# Substitutions in an antibody Fv against an MmcQ/YjbR family protein

The target was an MmcQ/YjbR family DNA-binding protein from the Sinorhizobium/Ensifer group.

Target sequence: MLTEELEKLALSLPGTQENAHFGTRDFRVGKRIFMSLPEAGRVVFKFTRDQQRMLLEMEPGVCAAVPGGWGDRGWTSLYFVGADEELIRQSMETAWRNVAPKNLVRKNGRH

Starting heavy and light chains, each numbered sequentially: VH: QVQLVQSGAEVKKPGASVKVSCKAFGYTFPYPVVHWVRQAPGQGLEWVGWINLTNGKPNYAQKFQGRVTMTRDTSISTAYMELSRLRSDDTAVYYCARHGYPFFDDDIWGQGTMVTVSS VL: DIQMTQSPSSVSASVGDRVTIACRASESIGDGLNWYQQRPGKAPQLLIYAADYLNSGVPSRFSGSGSGTDFTLTINSLQPEDFATYYCQQYYSDPPTFGGGTKLEIK

Here is the predicted structure of the unmutated complex.
Amino acid sequence: MLTEELEKLALSLPGTQENAHFGTRDFRVGKRIFMSLPEAGRVVFKFTRDQQRMLLEMEPGVCAAVPGGWGDRGWTSLYFVGADEELIRQSMETAWRNVAPKNLVRKNGRH
Amino acid sequence: QVQLVQSGAEVKKPGASVKVSCKAFGYTFPYPVVHWVRQAPGQGLEWVGWINLTNGKPNYAQKFQGRVTMTRDTSISTAYMELSRLRSDDTAVYYCARHGYPFFDDDIWGQGTMVTVSS
Amino acid sequence: DIQMTQSPSSVSASVGDRVTIACRASESIGDGLNWYQQRPGKAPQLLIYAADYLNSGVPSRFSGSGSGTDFTLTINSLQPEDFATYYCQQYYSDPPTFGGGTKLEIK
């Protein structure tokens, strides 16, 4: 998946806006960051600890916990050049649902 | 454990330049962004700029445009800040920092480098 | 640039007191706010990120609140080690900007 395709996919999620913090691009809904693009070929998603654990067990070749306390809080890197596009899409939607306002989650269908 | 270790204190005359280094220890580079923040004696914190260590592109605070240059050498895990045409009001402690939210390690600051500009 | 206005600039308090420090942004920054503690001669240390999340190892007597433009750091039951200068910093939009600081002094 190309970076431009990833960006389009993120912006297609209800209420999502691109921003930046500390010089790093991010994507937000409800004023909360659910993903960021810290460097070429890597995306970081806001997961719960259980979601992170499951992904790391299923896809150890393409994902890793962010180092340190942020990883301990569920922030997870996905190396999207080597990853299946459906995995990227599902991961992004999961991260979006973790932070999106409940009314947006209901409008997007299921919770 | 990641540490940022800065170069030693500097005493400079007005009109001179100073170059401060910031070396990362504790695991393999790259860090994506290093920030530079300064603090004049008895004063608050002031953002100077950041540099993206992957592509070498900096972003400078408007106040420092034209006087500051930020560079890096990824082979030795080191970032640099050079400030030219020094004035007495550039006297400050200069910090490098890496902010971990939400991408990398915890928030990490160098120990600071005192730059004194006096005639 | 987003301006951060911090108040008060200084406060005198005793061990055991409760202290509240305010920070206001010139425009909405959501929850994109850090609180730093700086002891004399030391680099700043992150206390609170995202307005109200305690950084690892920070005692529970520290708390943050607010969103949008108005934010508060509260320190319950002050300890001797809490006498320091406190800074807010927005990171919602580049360039990140600091408040002017609040010096907490022993009465």
């Amino acid at each position: 998946m190309l970076t431009e395709e990833l960006e389009k996919l993120a912006l297609s999620l209800p209420g999502t806006q691109e921003n930046a913090h500390f010089g790093t691009r991010d994507f937000r809904v409800g004023k909360r960051i659910f993903m960021s693009l810290p460097e070429a070929g890597r995306v970081v998603f806001k997961f719960t600890r259980d979601q992170q654990r499951m992904l790391l067990e299923m896809e150890p070749g393409v994902c890793a916990a962010v180092p340190g306390g942020w990883g301990d809080r569920g922030w997870t890197s996905l190396y999207f050049v080597g990853a299946d596009e459906e995995l990227i899409r599902q991961s992004m939607e999961t991260a979006w649902r973790n932070v999106a306002p409940k009314n947006l989650v209901r409008k997007n269908g299921r919770h | 454990q990641v540490q940022l270790v800065q170069s030693g204190a500097e005493v400079k005359k007005p009109g001179a330049s100073v170059k401060v280094s910031c070396k990362a220890f504790g695991y393999t580079f790259p860090y994506p962004v290093v920030h530079w923040v300064r603090q004049a004696p008895g004063q608050g914190l002031e953002w100077v700029g950041w540099i993206n260590l992957t592509n070498g592109k900096p972003n400078y605070a408007q106040k420092f445009q034209g006087r500051v240059t930020m560079t890096r050498d990824t082979s030795i895990s080191t970032a640099y800040m050079e400030l030219s045409r020094l004035r007495s009001d550039d006297t400050a402690v200069y910090y490098c920092a890496r902010h971990g939210y939400p991408f990398f390690d915890d928030d990490i600051w160098g120990q600071g480098t005192m730059v004194t500009v006096s005639s | 640039d987003i301006q951060m206005t911090q108040s008060p600039s200084s406060v005198s308090a005793s061990v055991g007191d409760r202290v509240t420090i305010a920070c206001r942004a010139s425009e909405s920054i959501g929850d994109g706010l850090n609180w730093y503690q700086q002891r004399p001669g030391k680099a700043p240390q992150l206390l609170i990120y995202a307005a109200d999340y305690l950084n690892s190892g920070v005692p529970s007597r520290f708390s943050g609140s607010g969103s949008g433009t108005d934010f508060t750091l509260t320190i319950n039951s002050l300890q001797p080690e809490d006498f320091a200068t406190y800074y807010c910093q927005q990171y919602y939009s580049d360039p990140p900007t600091f408040g002017g600081g609040t010096k907490l002094e022993i009465k």

Every structure and binding outcome here came from computation rather than experiment.

## Light Y53N + light S56D

With light Y53N + S56D present, the binder's hold was predicted to loosen relative to the starting design, which remained the reference. Neither CDR-L2 residue had made steady contact with the target, and the variant could not be placed reliably. It traded an aromatic ring for a small amide and added a negative charge, but the contacts did not explain the loss.

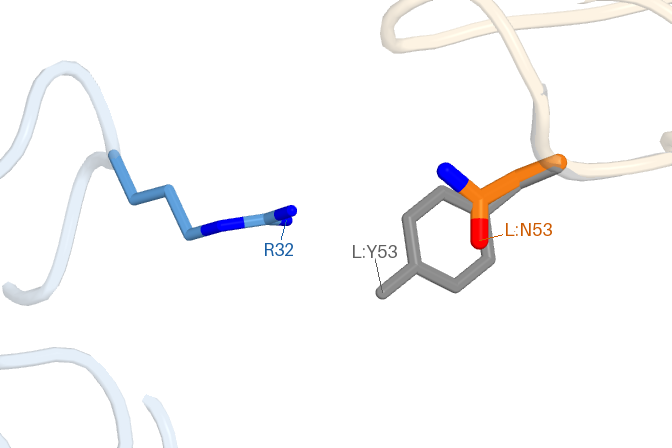
Light Y53N overlaid on the reference pose near target R32, with the old side chain gray, the new one orange and the target blue. Only one of the repeated predictions is pictured each time, with dashes for its possible hydrogen bonds; a bond that most other predictions lack is treated as absent in the text.

## Light D31Y + light Y49F

The light D31Y + Y49F variant probably bound less strongly, according to the prediction, and was dropped. Light D31 had no steady partner, while the framework residue light Y49 rested against target W70. Phenylalanine kept that ring but lacked its hydroxyl, and tyrosine added bulk to CDR-L1. Without a dependable pose, neither change could be singled out.

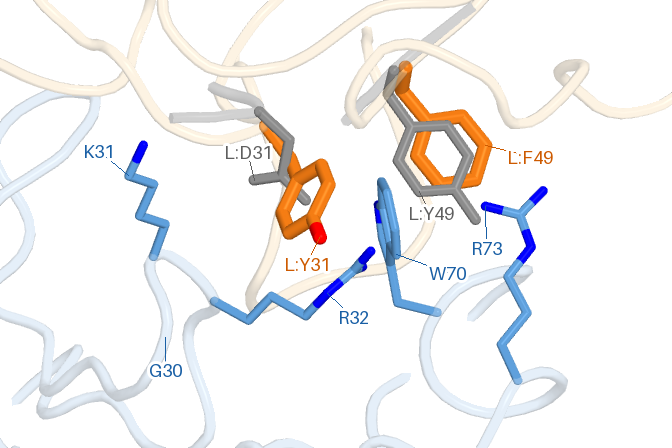
Light D31Y + Y49F overlaid on the reference pose beside target K31, R32, W70 and R73.

## Heavy F103W

The sequence containing heavy F103W was predicted to bind about as tightly as the reference, which stayed in place. In CDR-H3, the phenylalanine had touched target H21, S36, P38 and V44. Tryptophan kept these neighbours, reached target W75, and hydrogen-bonded to target S36 and, through its own backbone, to target R42. The larger ring evidently fitted, although its extra contacts brought no clear advantage.

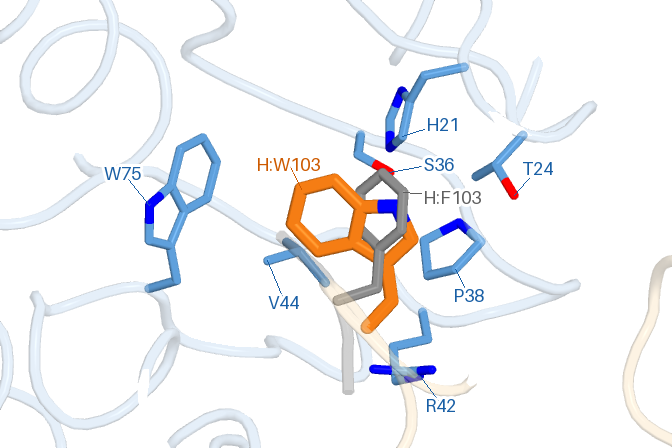
Heavy F103W among target H21, S36, P38, R42, V44 and W75.

## Light L54I

With light L54I, the computed hold stayed about the same, and the substitution was not kept. Neither leucine nor isoleucine at this CDR-L2 position touched the target steadily, consistent with a conservative swap outside the interface. Elsewhere, heavy Y101 gained contact with target H21.

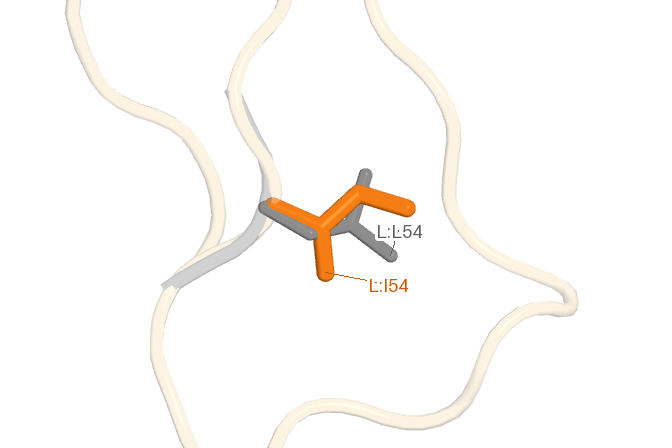
Light L54I, with the reference binder laid onto the variant's pose and no target residue close enough to draw.

## Heavy W50N + light Y49E

The heavy W50N + light Y49E variant was expected to bind less strongly and was set aside. Heavy W50 had lain against target G23, and light Y49 against target W70. Glycine leaves backbone exposed for a flat ring to cover, and tryptophan offers a broad aromatic face. Smaller polar replacements plausibly suited these surfaces poorly, but no reliable pose emerged to show it.

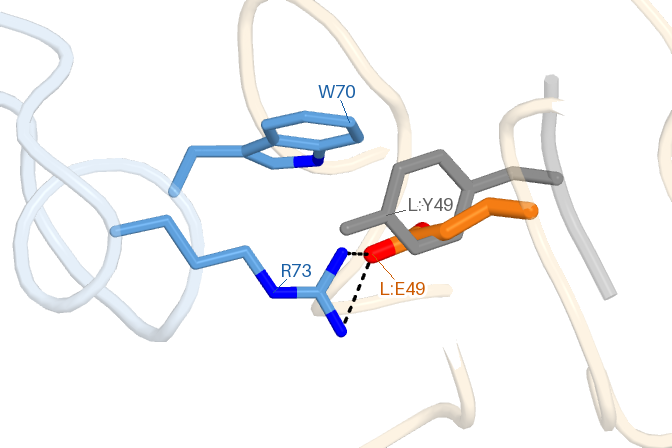
Light Y49E near target W70 and R73.

## Heavy H99F

The sequence containing heavy H99F bound with essentially unchanged tightness in the prediction, so histidine stayed. Both rings contacted target F22, suggesting that this CDR-H3 contact did not depend on histidine's polar nitrogens. The backbone of heavy P102 also gained a hydrogen bond to target W70, without evident benefit.

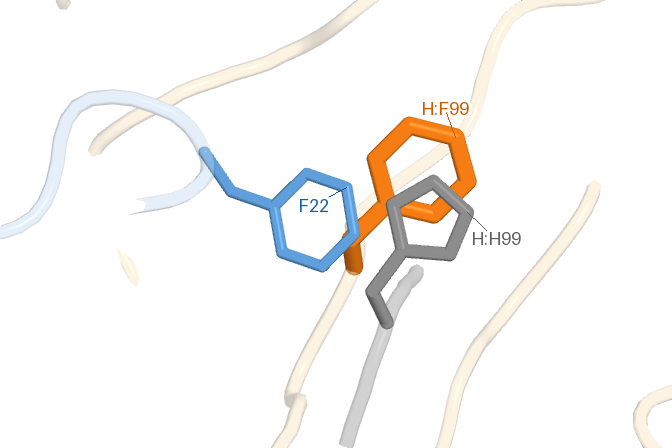
Heavy H99F beside target F22.

## Light D31G + light Y91H

With light D31G + Y91H present, the hold was predicted to tighten, and this variant became the reference. Light Y91 in CDR-L3 had contacted target F22, whereas histidine touched both F22 and W70. Light G31 just grazed target W70, where the aspartate had made no steady contact. Hydrogen bonds also appeared from light Y53 to target D72 and from light S93 to target R28. Smaller side chains may have let the light chain settle closer, though neither substitution was tested alone.

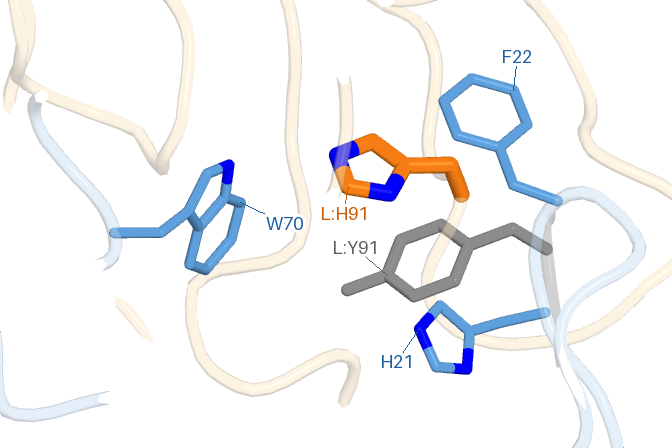
Light Y91H with target H21, F22 and W70.

## Heavy W50N + heavy H99M

The heavy W50N + H99M variant was predicted to bind far less strongly and was discarded. It removed the rings that had met target G23 and F22, respectively, and yielded no trustworthy pose. Both variants carrying heavy W50N had now fared poorly, hinting that the tryptophan mattered, but each included a second substitution.

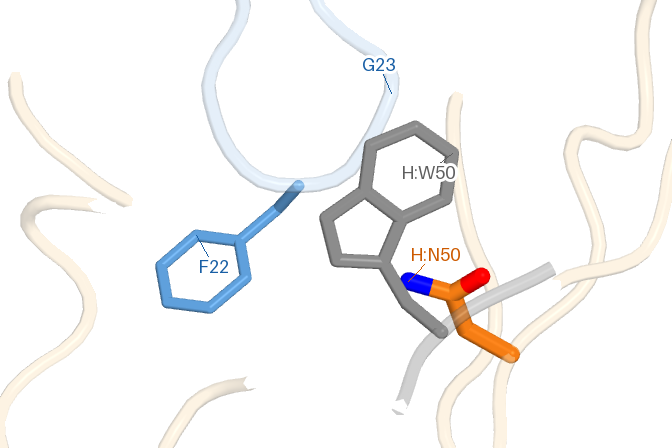
Heavy W50N beside target F22 and G23.

## Heavy D105E + light Q89R

The sequence containing heavy D105E + light Q89R bound far more loosely in the computation, leaving the reference unchanged. Heavy D105 had only brushed target G68, while light Q89 helped surround target F22. A long, charged arginine might be hard to accommodate beside that enclosed ring. With no dependable pose, however, the longer glutamate could not be ruled out as a cause.

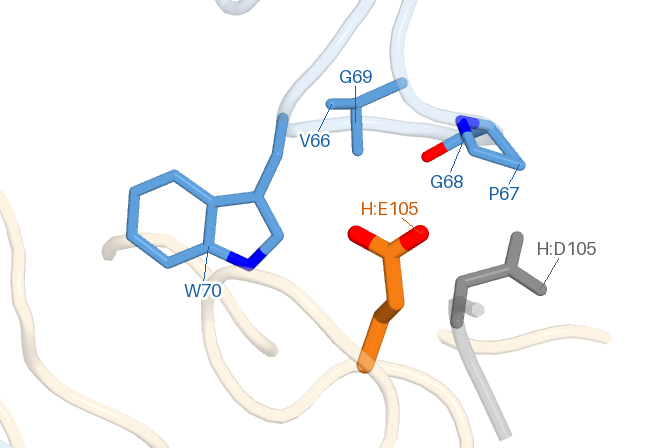
Heavy D105E overlaid on the reference pose near target V66 through W70.

## Light Y92I

With light Y92I alone, the predicted hold loosened greatly, so tyrosine was retained. In the reference it lay against target R28 and I33 and hydrogen-bonded to the backbone of target K31 and I33, while its own backbone bonded to R28. The variant could not be positioned with confidence. Isoleucine lacks both the reach of the ring and the hydroxyl, which likely explained the loss.

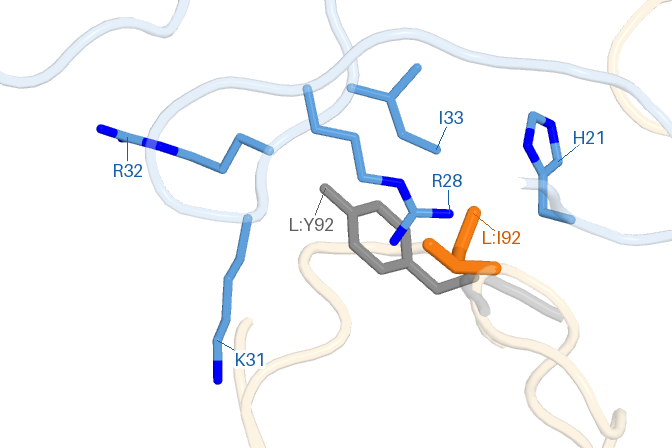
Light Y92I overlaid on the reference pose with target R28, K31, R32 and I33.

## Heavy Y31I + heavy F103W

The heavy Y31I + F103W variant was predicted to bind far more strongly and became the reference. Heavy position 31 made no steady contact before or after. Heavy F103 had by now touched only target P38 and R42. Tryptophan spread across target H21, T24, S36, P38, V44, V66 and W75, hydrogen-bonding to H21 and, through its backbone, to R42. Heavy P102 also gained contact with target W70, and heavy F104 with target P38 and E39.

Better filling of this surface was a plausible cause, yet heavy F103W alone had made little difference in the starting design. The gain may therefore have depended on the intervening light-chain substitutions, on heavy Y31I, or on both.

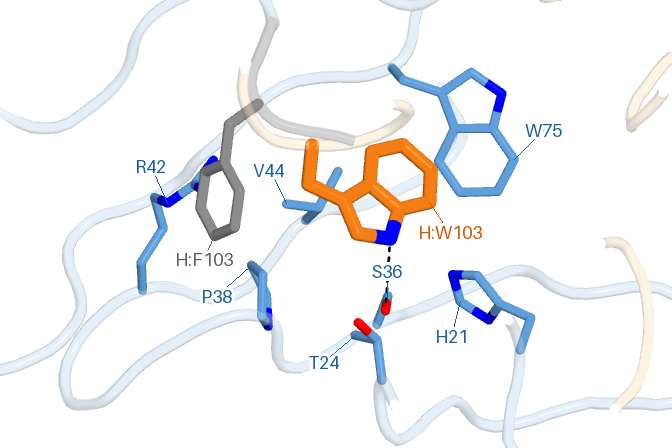
Heavy F103W among target H21, T24, S36, P38, R42, V44 and W75.

## Light Y49R

The sequence containing light Y49R was computed to bind far more loosely and was not kept. The tyrosine had rested on target W70 and hydrogen-bonded to the backbone of target G69, whereas arginine made no steady contact. Heavy Y101 gained contact with target W70, apparently without compensating. This single substitution suggested that a framework residue could matter as much as one in a CDR.

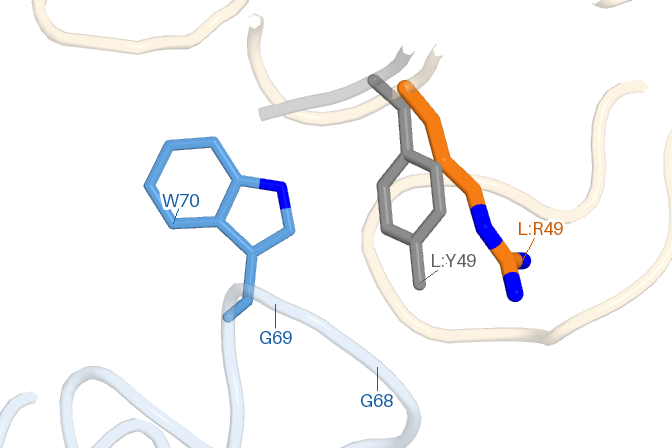
Light Y49R near target G68, G69 and W70.

## Heavy V33Y + light H91L

With heavy V33Y + light H91L, the hold was expected to loosen sharply, and the reference stood. Heavy V33 had touched target G23, and light H91 target F22. Tyrosine may have crowded the target loop, or leucine may have matched F22 less well than a ring did. No reliable pose was available to distinguish these explanations.

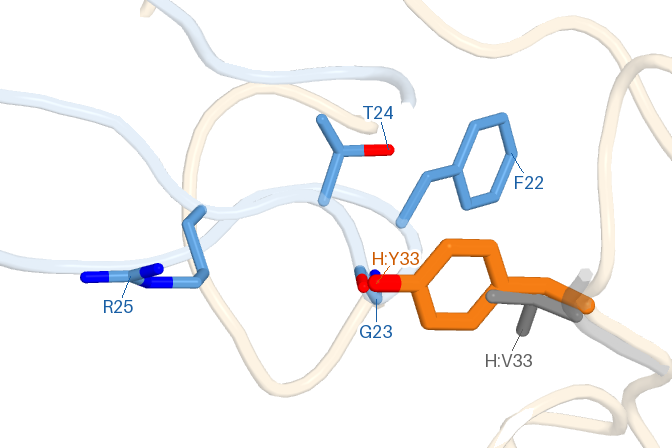
Heavy V33Y overlaid on the reference pose beside target F22, G23, T24 and R25.

## Heavy P102F

The heavy P102F variant probably bound more strongly, as modelled, and became the reference. Proline had touched only target W70. Phenylalanine kept that contact, reached target S36, V44, V66 and W75, and hydrogen-bonded through its backbone to target R42, taking over much of the surface that heavy W103 had covered.

Heavy W103 lost its contacts with target H21, and heavy H35 its hydrogen bond to the backbone of target F22. Meanwhile, heavy Y101 came against both target residues and hydrogen-bonded to H21. Replacing the rigid proline apparently let CDR-H3 rearrange, with a new ring on a largely hydrophobic patch.

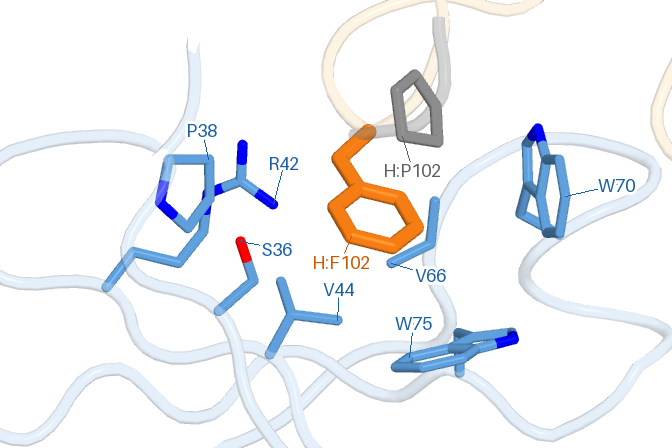
Heavy P102F among target S36, R42, V44, V66, W70 and W75.

## Heavy V33Q + light Y53R

The sequence containing heavy V33Q + light Y53R was predicted to bind far more loosely and was dropped. Heavy V33 had sat against target G23, and light Y53 against target G68 and G69. Long, flexible polar side chains may have fitted these glycine surfaces poorly, but the variant gave no dependable pose and the two effects could not be separated.

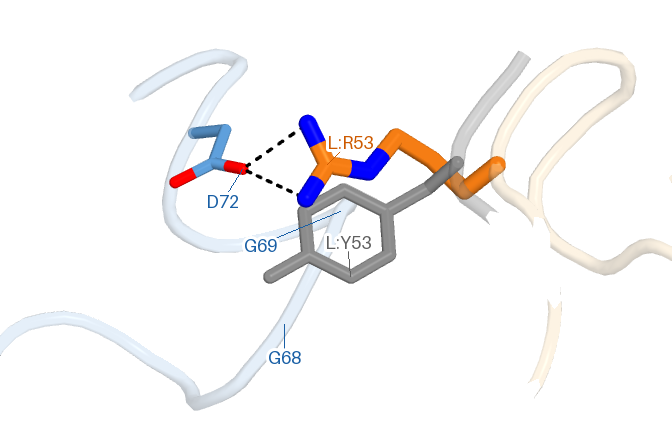
Light Y53R near target G68, G69 and D72.

## The resulting design and what the target favored

The best design carried heavy Y31I + P102F + F103W and light D31G + Y91H. It was predicted to bind far more strongly than the start, with a confidently modelled interface.

Its sequence was: VH: QVQLVQSGAEVKKPGASVKVSCKAFGYTFPIPVVHWVRQAPGQGLEWVGWINLTNGKPNYAQKFQGRVTMTRDTSISTAYMELSRLRSDDTAVYYCARHGYFWFDDDIWGQGTMVTVSS VL: DIQMTQSPSSVSASVGDRVTIACRASESIGGGLNWYQQRPGKAPQLLIYAADYLNSGVPSRFSGSGSGTDFTLTINSLQPEDFATYYCQQHYSDPPTFGGGTKLEIK

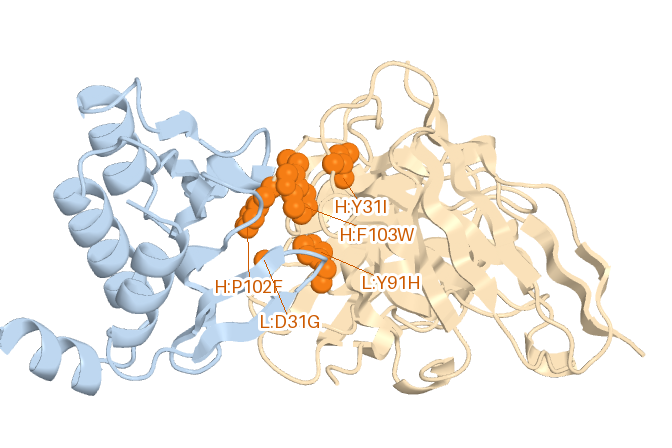
The whole final complex, with the target pale blue, the binder pale orange and the side chains that differ from the start as orange spheres.

The predictions favored enclosing target F22 with rings, supplied by heavy H35, W50, H99 and Y101 and light H91 and P96, with phenylalanine tolerated at heavy 99. Compact heavy V33 and flat heavy W50 covered target G23. Large aromatics suited heavy 102 and 103, the former on the patch around target V44, V66, W70 and W75, the latter against target T24 and P38.

On the light chain, the predictions favored tyrosines at 49 and 92, each combining packing with hydrogen bonding to the target's backbone. Polar contacts completed the interface, including light S93 with target R28 and a salt bridge from light D52 to target R73.

The clearest changes to avoid were arginine at light 49 and isoleucine at light 92. Less certainly, because the evidence came from paired substitutions, the predictions also disfavored enlarging heavy V33, replacing heavy W50 with a small polar residue, and placing a charge beside target F22.